Interviewer: What is the starting design, and how does it sit on its target?

Designer: It is a 63-residue minibinder that lays two helices and their connecting loop against a CoA-binding domain-containing protein from Helicobacter. Every structure and binding outcome here is computed, and none is measured in a laboratory.

Interviewer: The target's sequence is: MHENHTQEMCLSDTQKRTILESAKIIVIVGLSPDEHKASYQVAQYLLDNGYEIVPIYPRGGEILKKKVFRSLLEAFEYMAQMGQVCDIINIFRKSEALPSIMREICSLQGFSSFDKERACVWVQLGLQSAEAASIAREYGILYEENSCIKIEHQRLHIH

The starting binder's is: SERERRRRELREELALNIEQFADSVRMFRRAIKHDDNEEYLRGAAKQLAERLREIERIARLIQ

Backbone model:
Amino acid sequence: MHENHTQEMCLSDTQKRTILESAKIIVIVGLSPDEHKASYQVAQYLLDNGYEIVPIYPRGGEILKKKVFRSLLEAFEYMAQMGQVCDIINIFRKSEALPSIMREICSLQGFSSFDKERACVWVQLGLQSAEAASIAREYGILYEENSCIKIEHQRLHIH
Amino acid sequence: SERERRRRELREELALNIEQFADSVRMFRRAIKHDDNEEYLRGAAKQLAERLREIERIARLIQ
């Protein structure tokens, strides 16, 4: 039995540049209010580099002076009301949670994945799931995993 | 001279890569006691090693 979904989902440097140069709004799943955690530091970096962030975290409230949504559905309903389009969903959840998060993403209105080389799901360094990658491939969603968006943004000289 | 311009550009690239590596080390250092996901910790350490190899590659191009 062969798995045929792995290497085909890796993003090239050209794809990463296109995505990062054109993105405006980044939804961050698992953005912690603890400033020492990687998710917070990455979110701060993205804000400092001109991206708008939309935090998803169970307790709600505010993180980095941004309204926190408790779920992807709640955030995407709000963005639809505001005429906003999410470009990147950046995920900081444990690898075991990734398949269910991907199924949730596939049900969202307003997350563009077909005919465009810009919208993507980006999973943090050290986190990965072959099942999540397979779901992304099935739905035609651009997918990067085991990768820090801050580190790649710096490495690729995005301005 | 073209050779001098290339050497200057490589030194600038090396300096930038070192600064980016130092920033990544600072991020990891801040996170290491607070992030409880071992997958991230191992992935971050591997990423630092990869960045250091790139620094070495650039350095070898400077003659």
């Amino acid at each position: 039995m062969h798995e045929n979904h792995t290497q085909e989902m890796c993003l090239s440097d050209t794809q990463k540049r296109t995505i990062l140069e054109s993105a405006k709004i980044i939804v961050i799943v698992g953005l912690s209010p603890d400033e020492h955690k990687a998710s917070y530091q990455v979110a701060q970096y993205l804000l400092d580099n001109g991206y708008e962030i939309v935090p998803i975290y169970p307790r709600g409230g505010e993180i980095l002076k941004k309204k926190v949504f408790r779920s992807l559905l709640e955030a995407f309903e709000y963005m639809a009301q505001m005429g906003q389009v999410c470009d990147i969903i950046n995920i900081f959840r444990k690898s075991e949670a990734l398949p269910s998060i991907m199924r949730e993403i596939c049900s969202l209105q307003g997350f563009s994945s077909f005919d465009k080389e810009r919208a993507c799901v980006w999973v943090q360094l050290g986190l990965q799931s072959a099942e999540a990658a397979s779901i992304a491939r099935e739905y035609g969603i651009l997918y990067e995993e085991n990768s820090c968006i801050k580190i790649e943004h710096q490495r690729l000289h995005i301005h | 001279s073209e050779r001098e311009r290339r050497r200057r550009e490589l030194r600038e690239e090396l300096a930038l890569n070192i600064e980016q590596f130092a920033d990544s080390v600072r991020m990891f250092r801040r996170a290491i006691k607070h992030d409880d996901n071992e997958e991230y910790l191992r992935g971050a350490a591997k990423q630092l090693a990869e960045r250091l190899r790139e620094i070495e590659r650039i350095a070898r191009l400077i003659q």

Which residues meet?

Designer: On the binder's first helix, Asp23 forms a salt bridge with the target's Lys150, Gln20 hydrogen-bonds to its Gln154, and Met27 lies against its Gln41, Val42 and Lys150. The loop passes the target's Lys37 and Ala38. On the second helix, Glu39 hydrogen-bonds to the target's Ser95, while Tyr40 and Gln47 rest on its Leu125.

Interviewer: The first design changes the binder's Glu39 to Asp. What happens?

Designer: A large predicted loss, so the start remains the incumbent, the best design so far. Glu39 bonds to both the backbone and side chain of the target's Ser95 and leans on Leu127. Asp only touches Gly126. It keeps the charge but is a carbon shorter, which suggests that reach matters here.

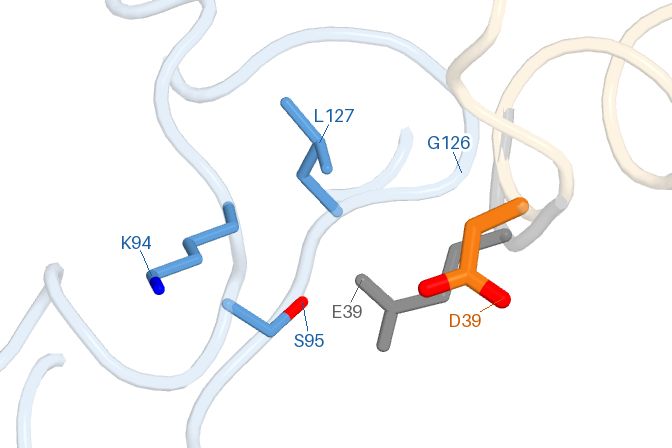
Glu39 to Asp near the target's Ser95, Gly126 and Leu127, with the old side chain gray, the new one orange and target residues blue. In every panel, a dashed line is a polar contact in that particular model; some don't hold up in repeat predictions, and the text doesn't count them.

Interviewer: And Asp23 to Asn, on the first helix?

Designer: The predicted loss is large, and the binder has no reliable placement. Asp23 pairs with the target's Lys150 and hydrogen-bonds to Gln154. Neutral Asn cannot form that salt bridge, a plausible cost in this design.

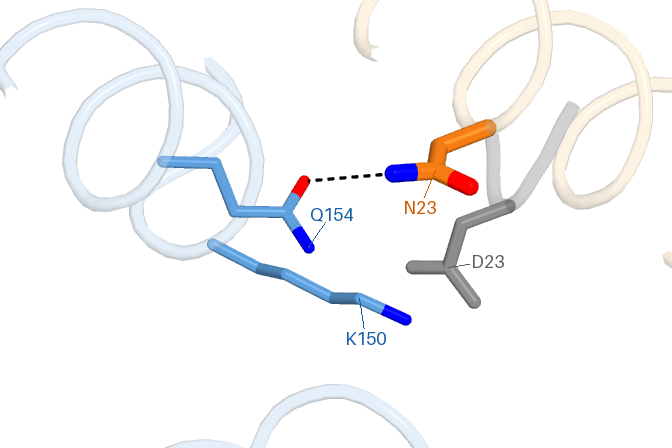
Asp23 to Asn beside the target's Lys150 and Gln154.

Interviewer: What about Asn37 to Ser, in the binder's loop?

Designer: Another large predicted loss, again with an uncertain binding position. Asn37 only grazes the target's Lys94 and Leu127, so its contacts don't explain this. It may help shape the loop.

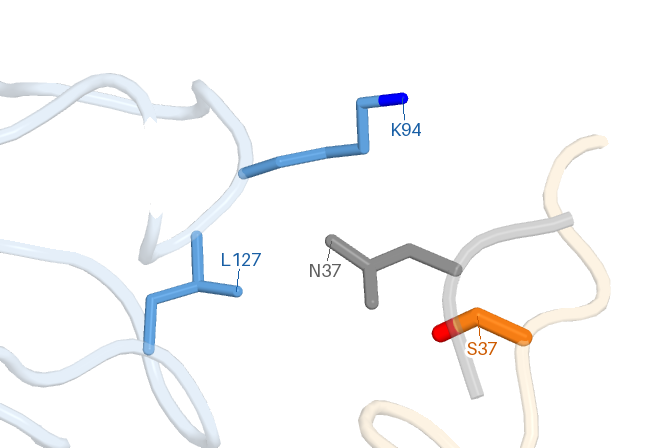
Asn37 to Ser, overlaid on the earlier design's pose, near the target's Lys94 and Leu127.

Interviewer: How does Arg30 to Lys fare?

Designer: Predicted binding is about unchanged, and the incumbent stays. Arg30, on the first helix, bonds to the backbone of the target's Glu35 and lies against Gln41, whereas Lys merely brushes His36 and Gln41. New contacts from the binder's Asp36 to the target's Lys37 and Ala38 may compensate.

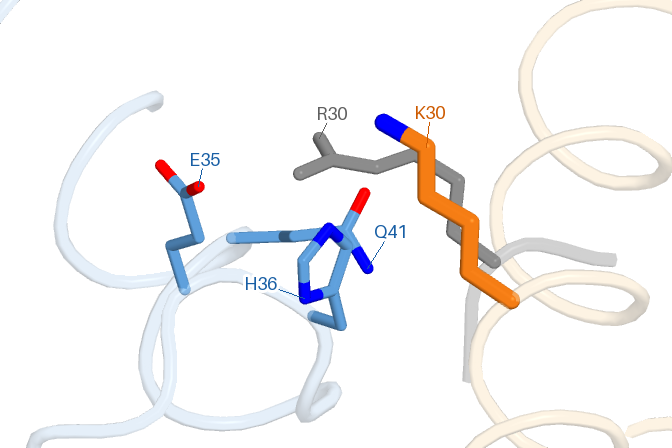
Arg30 to Lys among the target's Glu35, His36 and Gln41.

Interviewer: Suppose the second helix takes Gly43 to Ala and Ala44 to Met.

Designer: That brings a predicted gain, and this design becomes the incumbent. Both old residues scarcely reach the target's Leu125. Now Ala43 sits against it, and Met44 contacts both Leu125 and Ile151. Covering these hydrophobic side chains probably helps, and Ala suits a helix better than Gly, but neither replacement can take the credit alone.

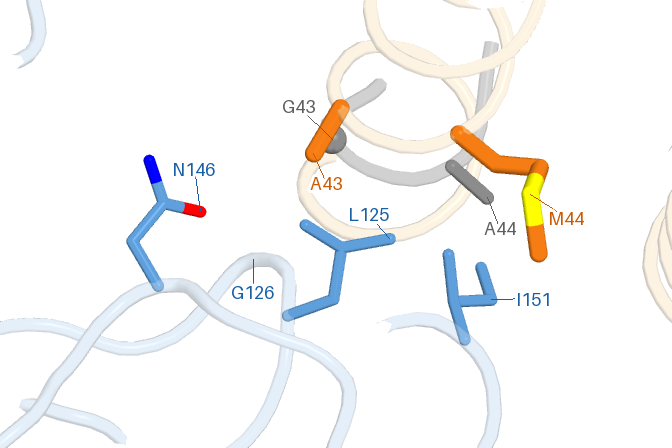
Gly43 to Ala and Ala44 to Met by the target's Leu125, Gly126 and Ile151.

Interviewer: What follows from Gln20 to Ala with His34 to Arg?

Designer: A large predicted loss, with no dependable pose. In the incumbent, Gln20 lies against the target's Gln154 and bonds to its backbone, while His34 rests on the target's His36. Ala cannot make that side-chain bond, and Arg brings positive charge near the target's Lys37. Either could be responsible.

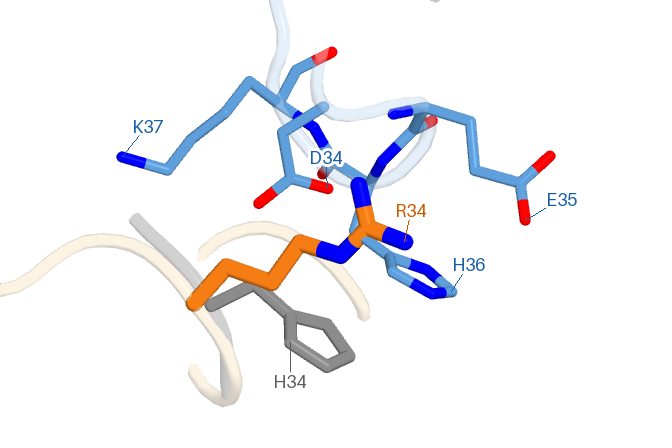
His34 to Arg, overlaid on the earlier design's pose, by the target's His36 and Lys37.

Interviewer: And Arg30 to Ser?

Designer: No real change is predicted, so it isn't carried forward. Arg30 now both touches and hydrogen-bonds to the target's Gln41. Ser keeps a bond to Gln41 and adds one to the backbone of His36, apparently an even exchange for the lost packing.

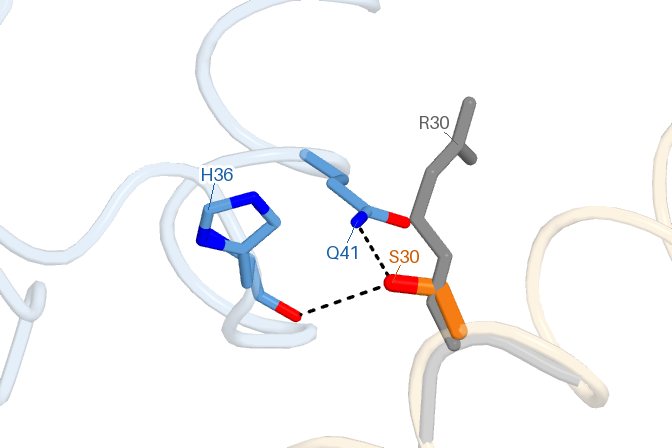
Arg30 to Ser with the target's His36 and Gln41.

Interviewer: What does Met27 to Leu do?

Designer: It produces a large predicted loss. In this incumbent Met27 lies against the target's Ala38 and Lys150, but Leu meets Gln41 instead. Both are hydrophobic, so shape is the likely issue: slender, flexible Met may fit where branched Leu cannot.

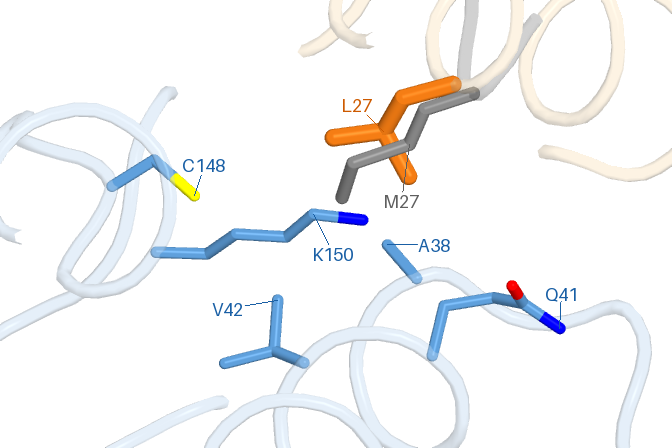
Met27 to Leu among the target's Ala38, Gln41 and Lys150.

Interviewer: How about Asn37 to Pro together with Arg51 to Tyr?

Designer: The pair gives a large predicted loss. On the second helix, Tyr51 settles on the target's Ile151 and removes Arg51's close approach to the similarly charged Arg155, which looks helpful. Pro37 loses Asn's faint contacts and restricts the backbone. Since Ser also fares poorly there, I suspect the loop, though the effects can't be separated.

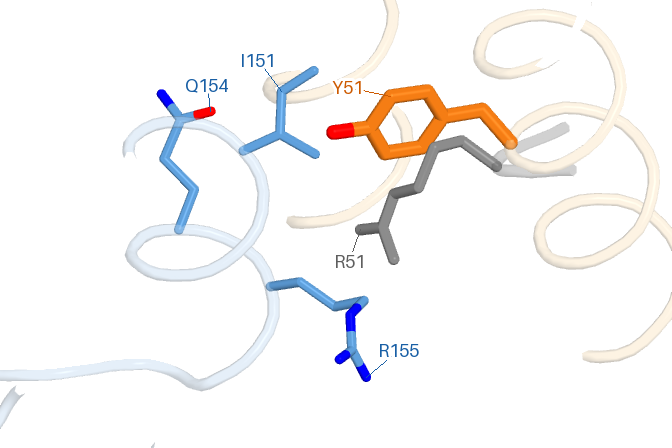
Arg51 to Tyr near the target's Ile151 and Arg155.

Interviewer: What comes of Ser24 to Asn, on the first helix?

Designer: A predicted gain, making this the incumbent. Ser24 hardly reaches the target's Ile151 and Gln154. The longer Asn rests on Ile151 and hydrogen-bonds to Lys150 and Gln154, its amide being able to both accept and donate. That seems to outweigh the binder losing Asp23's bond to Gln154 and Leu16's contact with His157.

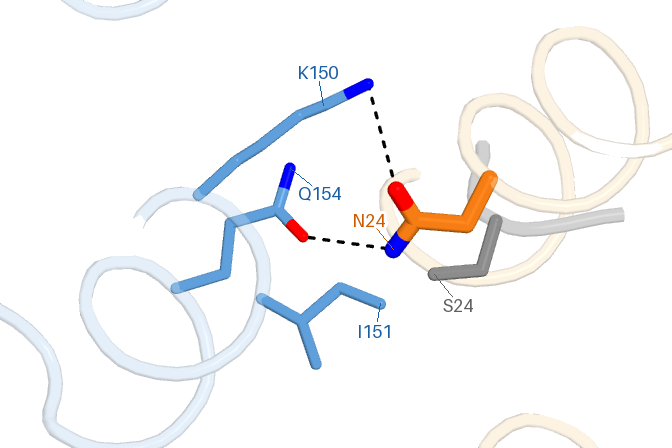
Ser24 to Asn with the target's Lys150, Ile151 and Gln154.

Interviewer: And Asn17 to Gln combined with Tyr40 to Arg?

Designer: The prediction is a large loss, and the binder's position becomes doubtful. Asn17 has no consistent target contact, whereas Tyr40 covers the target's Ala38 and Leu125. Putting a charge in place of that ring, against nonpolar surface, is the likelier cause.

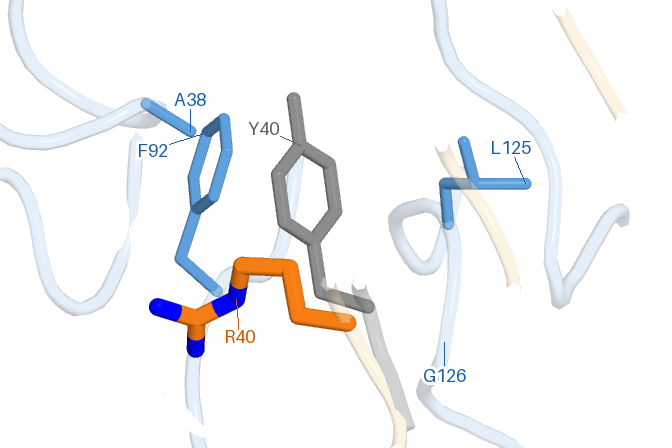
Tyr40 to Arg, overlaid on the earlier design's pose, near the target's Ala38 and Leu125.

Interviewer: What about Asp23 to Gln?

Designer: Predicted binding holds level, so Asp stays. The salt bridge to the target's Lys150 gives way to a hydrogen bond with Gln154. The charge is therefore not always essential, despite the result with Asn. Gln's extra reach may compensate, or the binder's Asn24, now bonded to Lys150, may cushion the change.

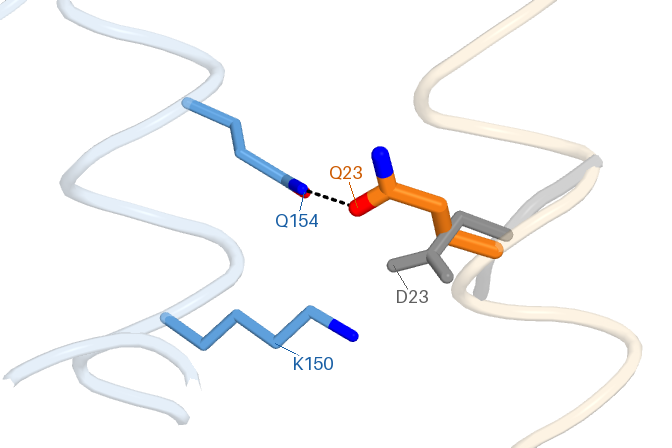
Asp23 to Gln beside the target's Lys150 and Gln154.

Interviewer: Take Asn24 to Leu with Met27 to Gln.

Designer: That is a predicted loss. Leu24 still touches the target's Ile151 but cannot hydrogen-bond to Lys150 or Gln154. Gln27 keeps Met's contact with Lys150 and gives up the one with Gln41. Both replacements shed interactions, so both may contribute.

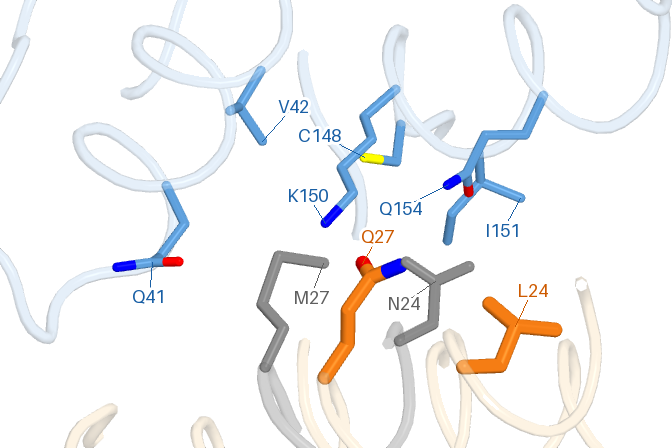
Asn24 to Leu and Met27 to Gln near the target's Gln41, Lys150, Ile151 and Gln154.

Interviewer: How does Arg30 to Ser do on the present incumbent?

Designer: Here it yields a predicted gain and is carried forward. As before, Ser trades Arg's packing on the target's Gln41 for a bond to the His36 backbone, while still bonding to Gln41. Those contacts don't explain the different outcome. The binder now carries Asn24, so a replacement's value appears to depend on its background.

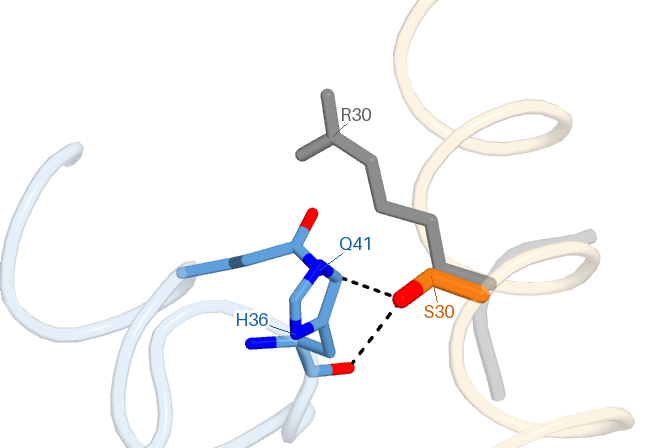
Arg30 to Ser between the target's His36 and Gln41.

Interviewer: And Leu16 to Tyr with Ser30 to Phe?

Designer: Together they make a predicted loss. Leu16 has no lasting contact, while Tyr reaches the target's Gln154 and His157 and bonds to the Gln154 backbone. Phe30 lies against His36 and Gln41 but forfeits Ser's hydrogen bonds to them. Perhaps a nonpolar ring at that polar spot costs more than Tyr adds.

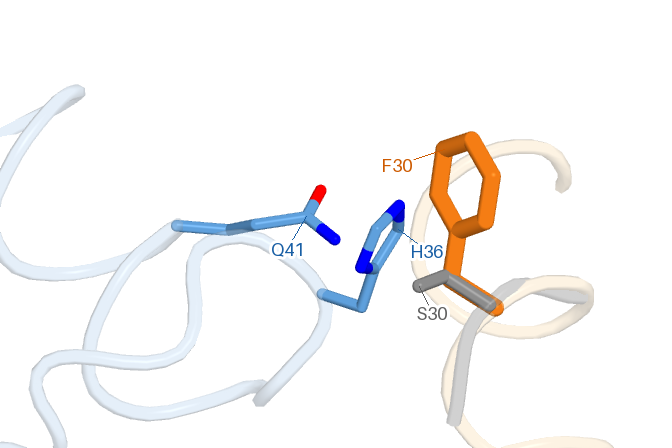
Ser30 to Phe against the target's His36 and Gln41.

Interviewer: What happens with Ala31 to Gly and Arg51 to Ser?

Designer: A predicted gain, and the pair enters the incumbent. Gly31, like Ala, only skims the target's His36. Ser51 gives up Arg's contacts with Ile151 and Arg155, possibly easing repulsion between positive charges. Elsewhere, the binder's Met27 picks up the target's Ala38, and its Asp36 touches Lys37 and bonds to the Ala38 backbone. Which replacement matters more is unresolved.

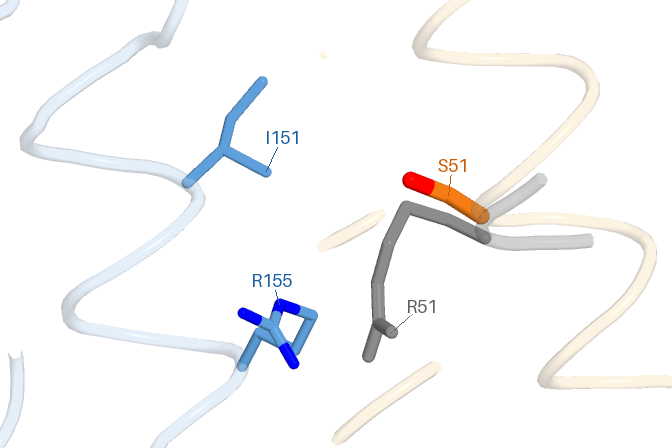
Arg51 to Ser near the target's Ile151 and Arg155.

Interviewer: What about the binder's His34 to Thr and Asp36 to Tyr?

Designer: The result is a predicted loss. Thr34 touches the target's Lys37 instead of His36, and Tyr36 loses Asp's hold on Lys37 and the Ala38 backbone. The binder's Asp35 takes over that backbone bond, but Met27 leaves Ala38 and Val42, and Glu39 loses its bond to the Ser95 side chain. The disturbance seems to spread beyond the loop.

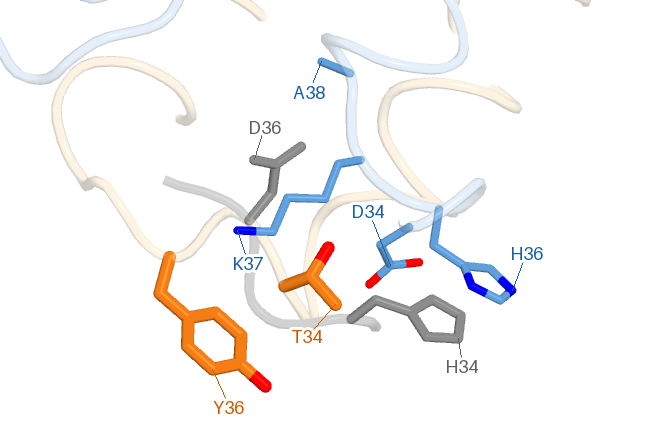
His34 to Thr and Asp36 to Tyr by the target's His36, Lys37 and Ala38.

Interviewer: And Gln20 to Met with Asp35 to Leu?

Designer: A large loss is predicted. Met20 rests on the target's Gln154 as Gln does, and Leu35 loses only a glancing contact with Lys37, so the direct contacts explain little. The binder's Asp36 gains a salt bridge to Lys37, but Met27 slips off Val42 and Glu39 releases the Ser95 side chain, hinting at a shifted fit.

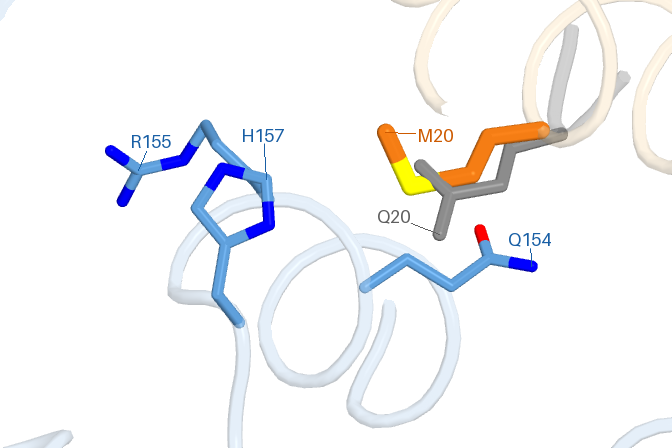
Gln20 to Met near the target's Gln154, Arg155 and His157.

Interviewer: How does Glu13 to Leu with Ala43 to Leu turn out?

Designer: As a large predicted loss. Either residue at 13 just brushes the target's His157, and Leu43 meets Leu125 as Ala does. Yet the binder's Asn24 loses Ile151, Met27 loses Val42, and Glu39 loses the Ser95 side chain. The bulkier Leu43 may wedge the surfaces apart, though it isn't tested alone.

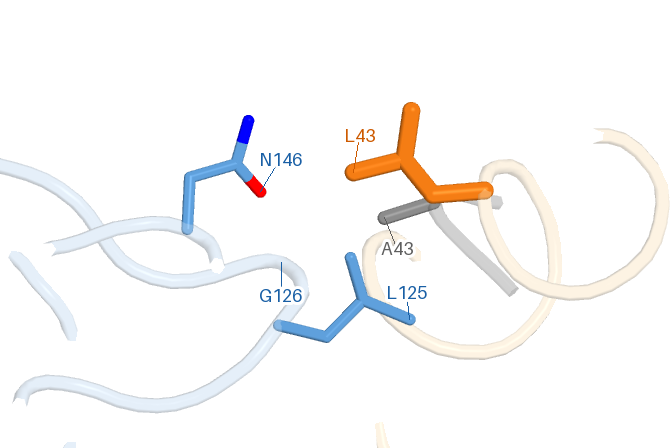
Ala43 to Leu by the target's Leu125, Gly126 and Asn146.

Interviewer: Which design is best overall?

Designer: The incumbent carrying Ser24 to Asn, Arg30 to Ser, Ala31 to Gly, Gly43 to Ala, Ala44 to Met and Arg51 to Ser. It shows a large predicted gain over the start, with a confidently modelled interface.

Its sequence is: SERERRRRELREELALNIEQFADNVRMFRSGIKHDDNEEYLRAMAKQLAESLREIERIARLIQ

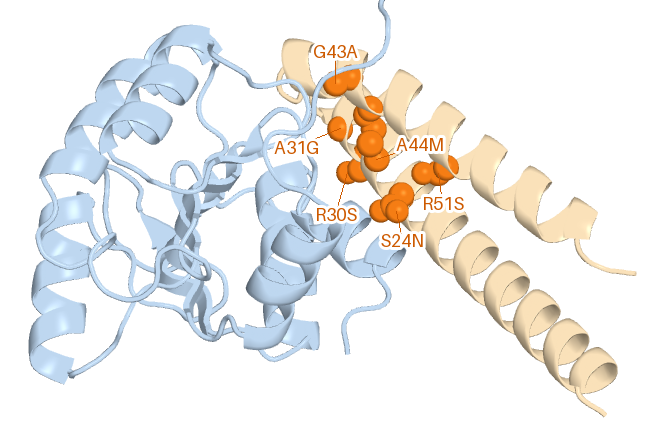
The final complex, with the target pale blue, the binder pale orange and side chains that differ from the start as orange spheres.

Interviewer: So what does this target want from a binder?

Designer: The predictions favor nonpolar cover for the target's Leu125 and Ile151, supplied by the binder's Tyr40, a small Ala43 and Met44, with Gln47 alongside. They favor flexible Met at 27, against the target's Ala38, Gln41, Val42 and Lys150.

Around those they favor polar side chains of the right length: Gln20, Asp or Gln at 23, and Asn24 facing the target's Lys150 and Gln154; Ser30 bonding to its His36 and Gln41; and Glu39 reaching its Ser95. Around the binder's loop, His34, Asp35, Asp36 and Asn37 are best kept.

The clearest things to avoid are Asp at 39, Leu at 27, Asn at 23 and Ser at 37. On the weaker evidence of paired replacements, the predictions also discourage positive charge at 40 or 51, bulk at 43, and nonpolar side chains at 20, 24 or 30.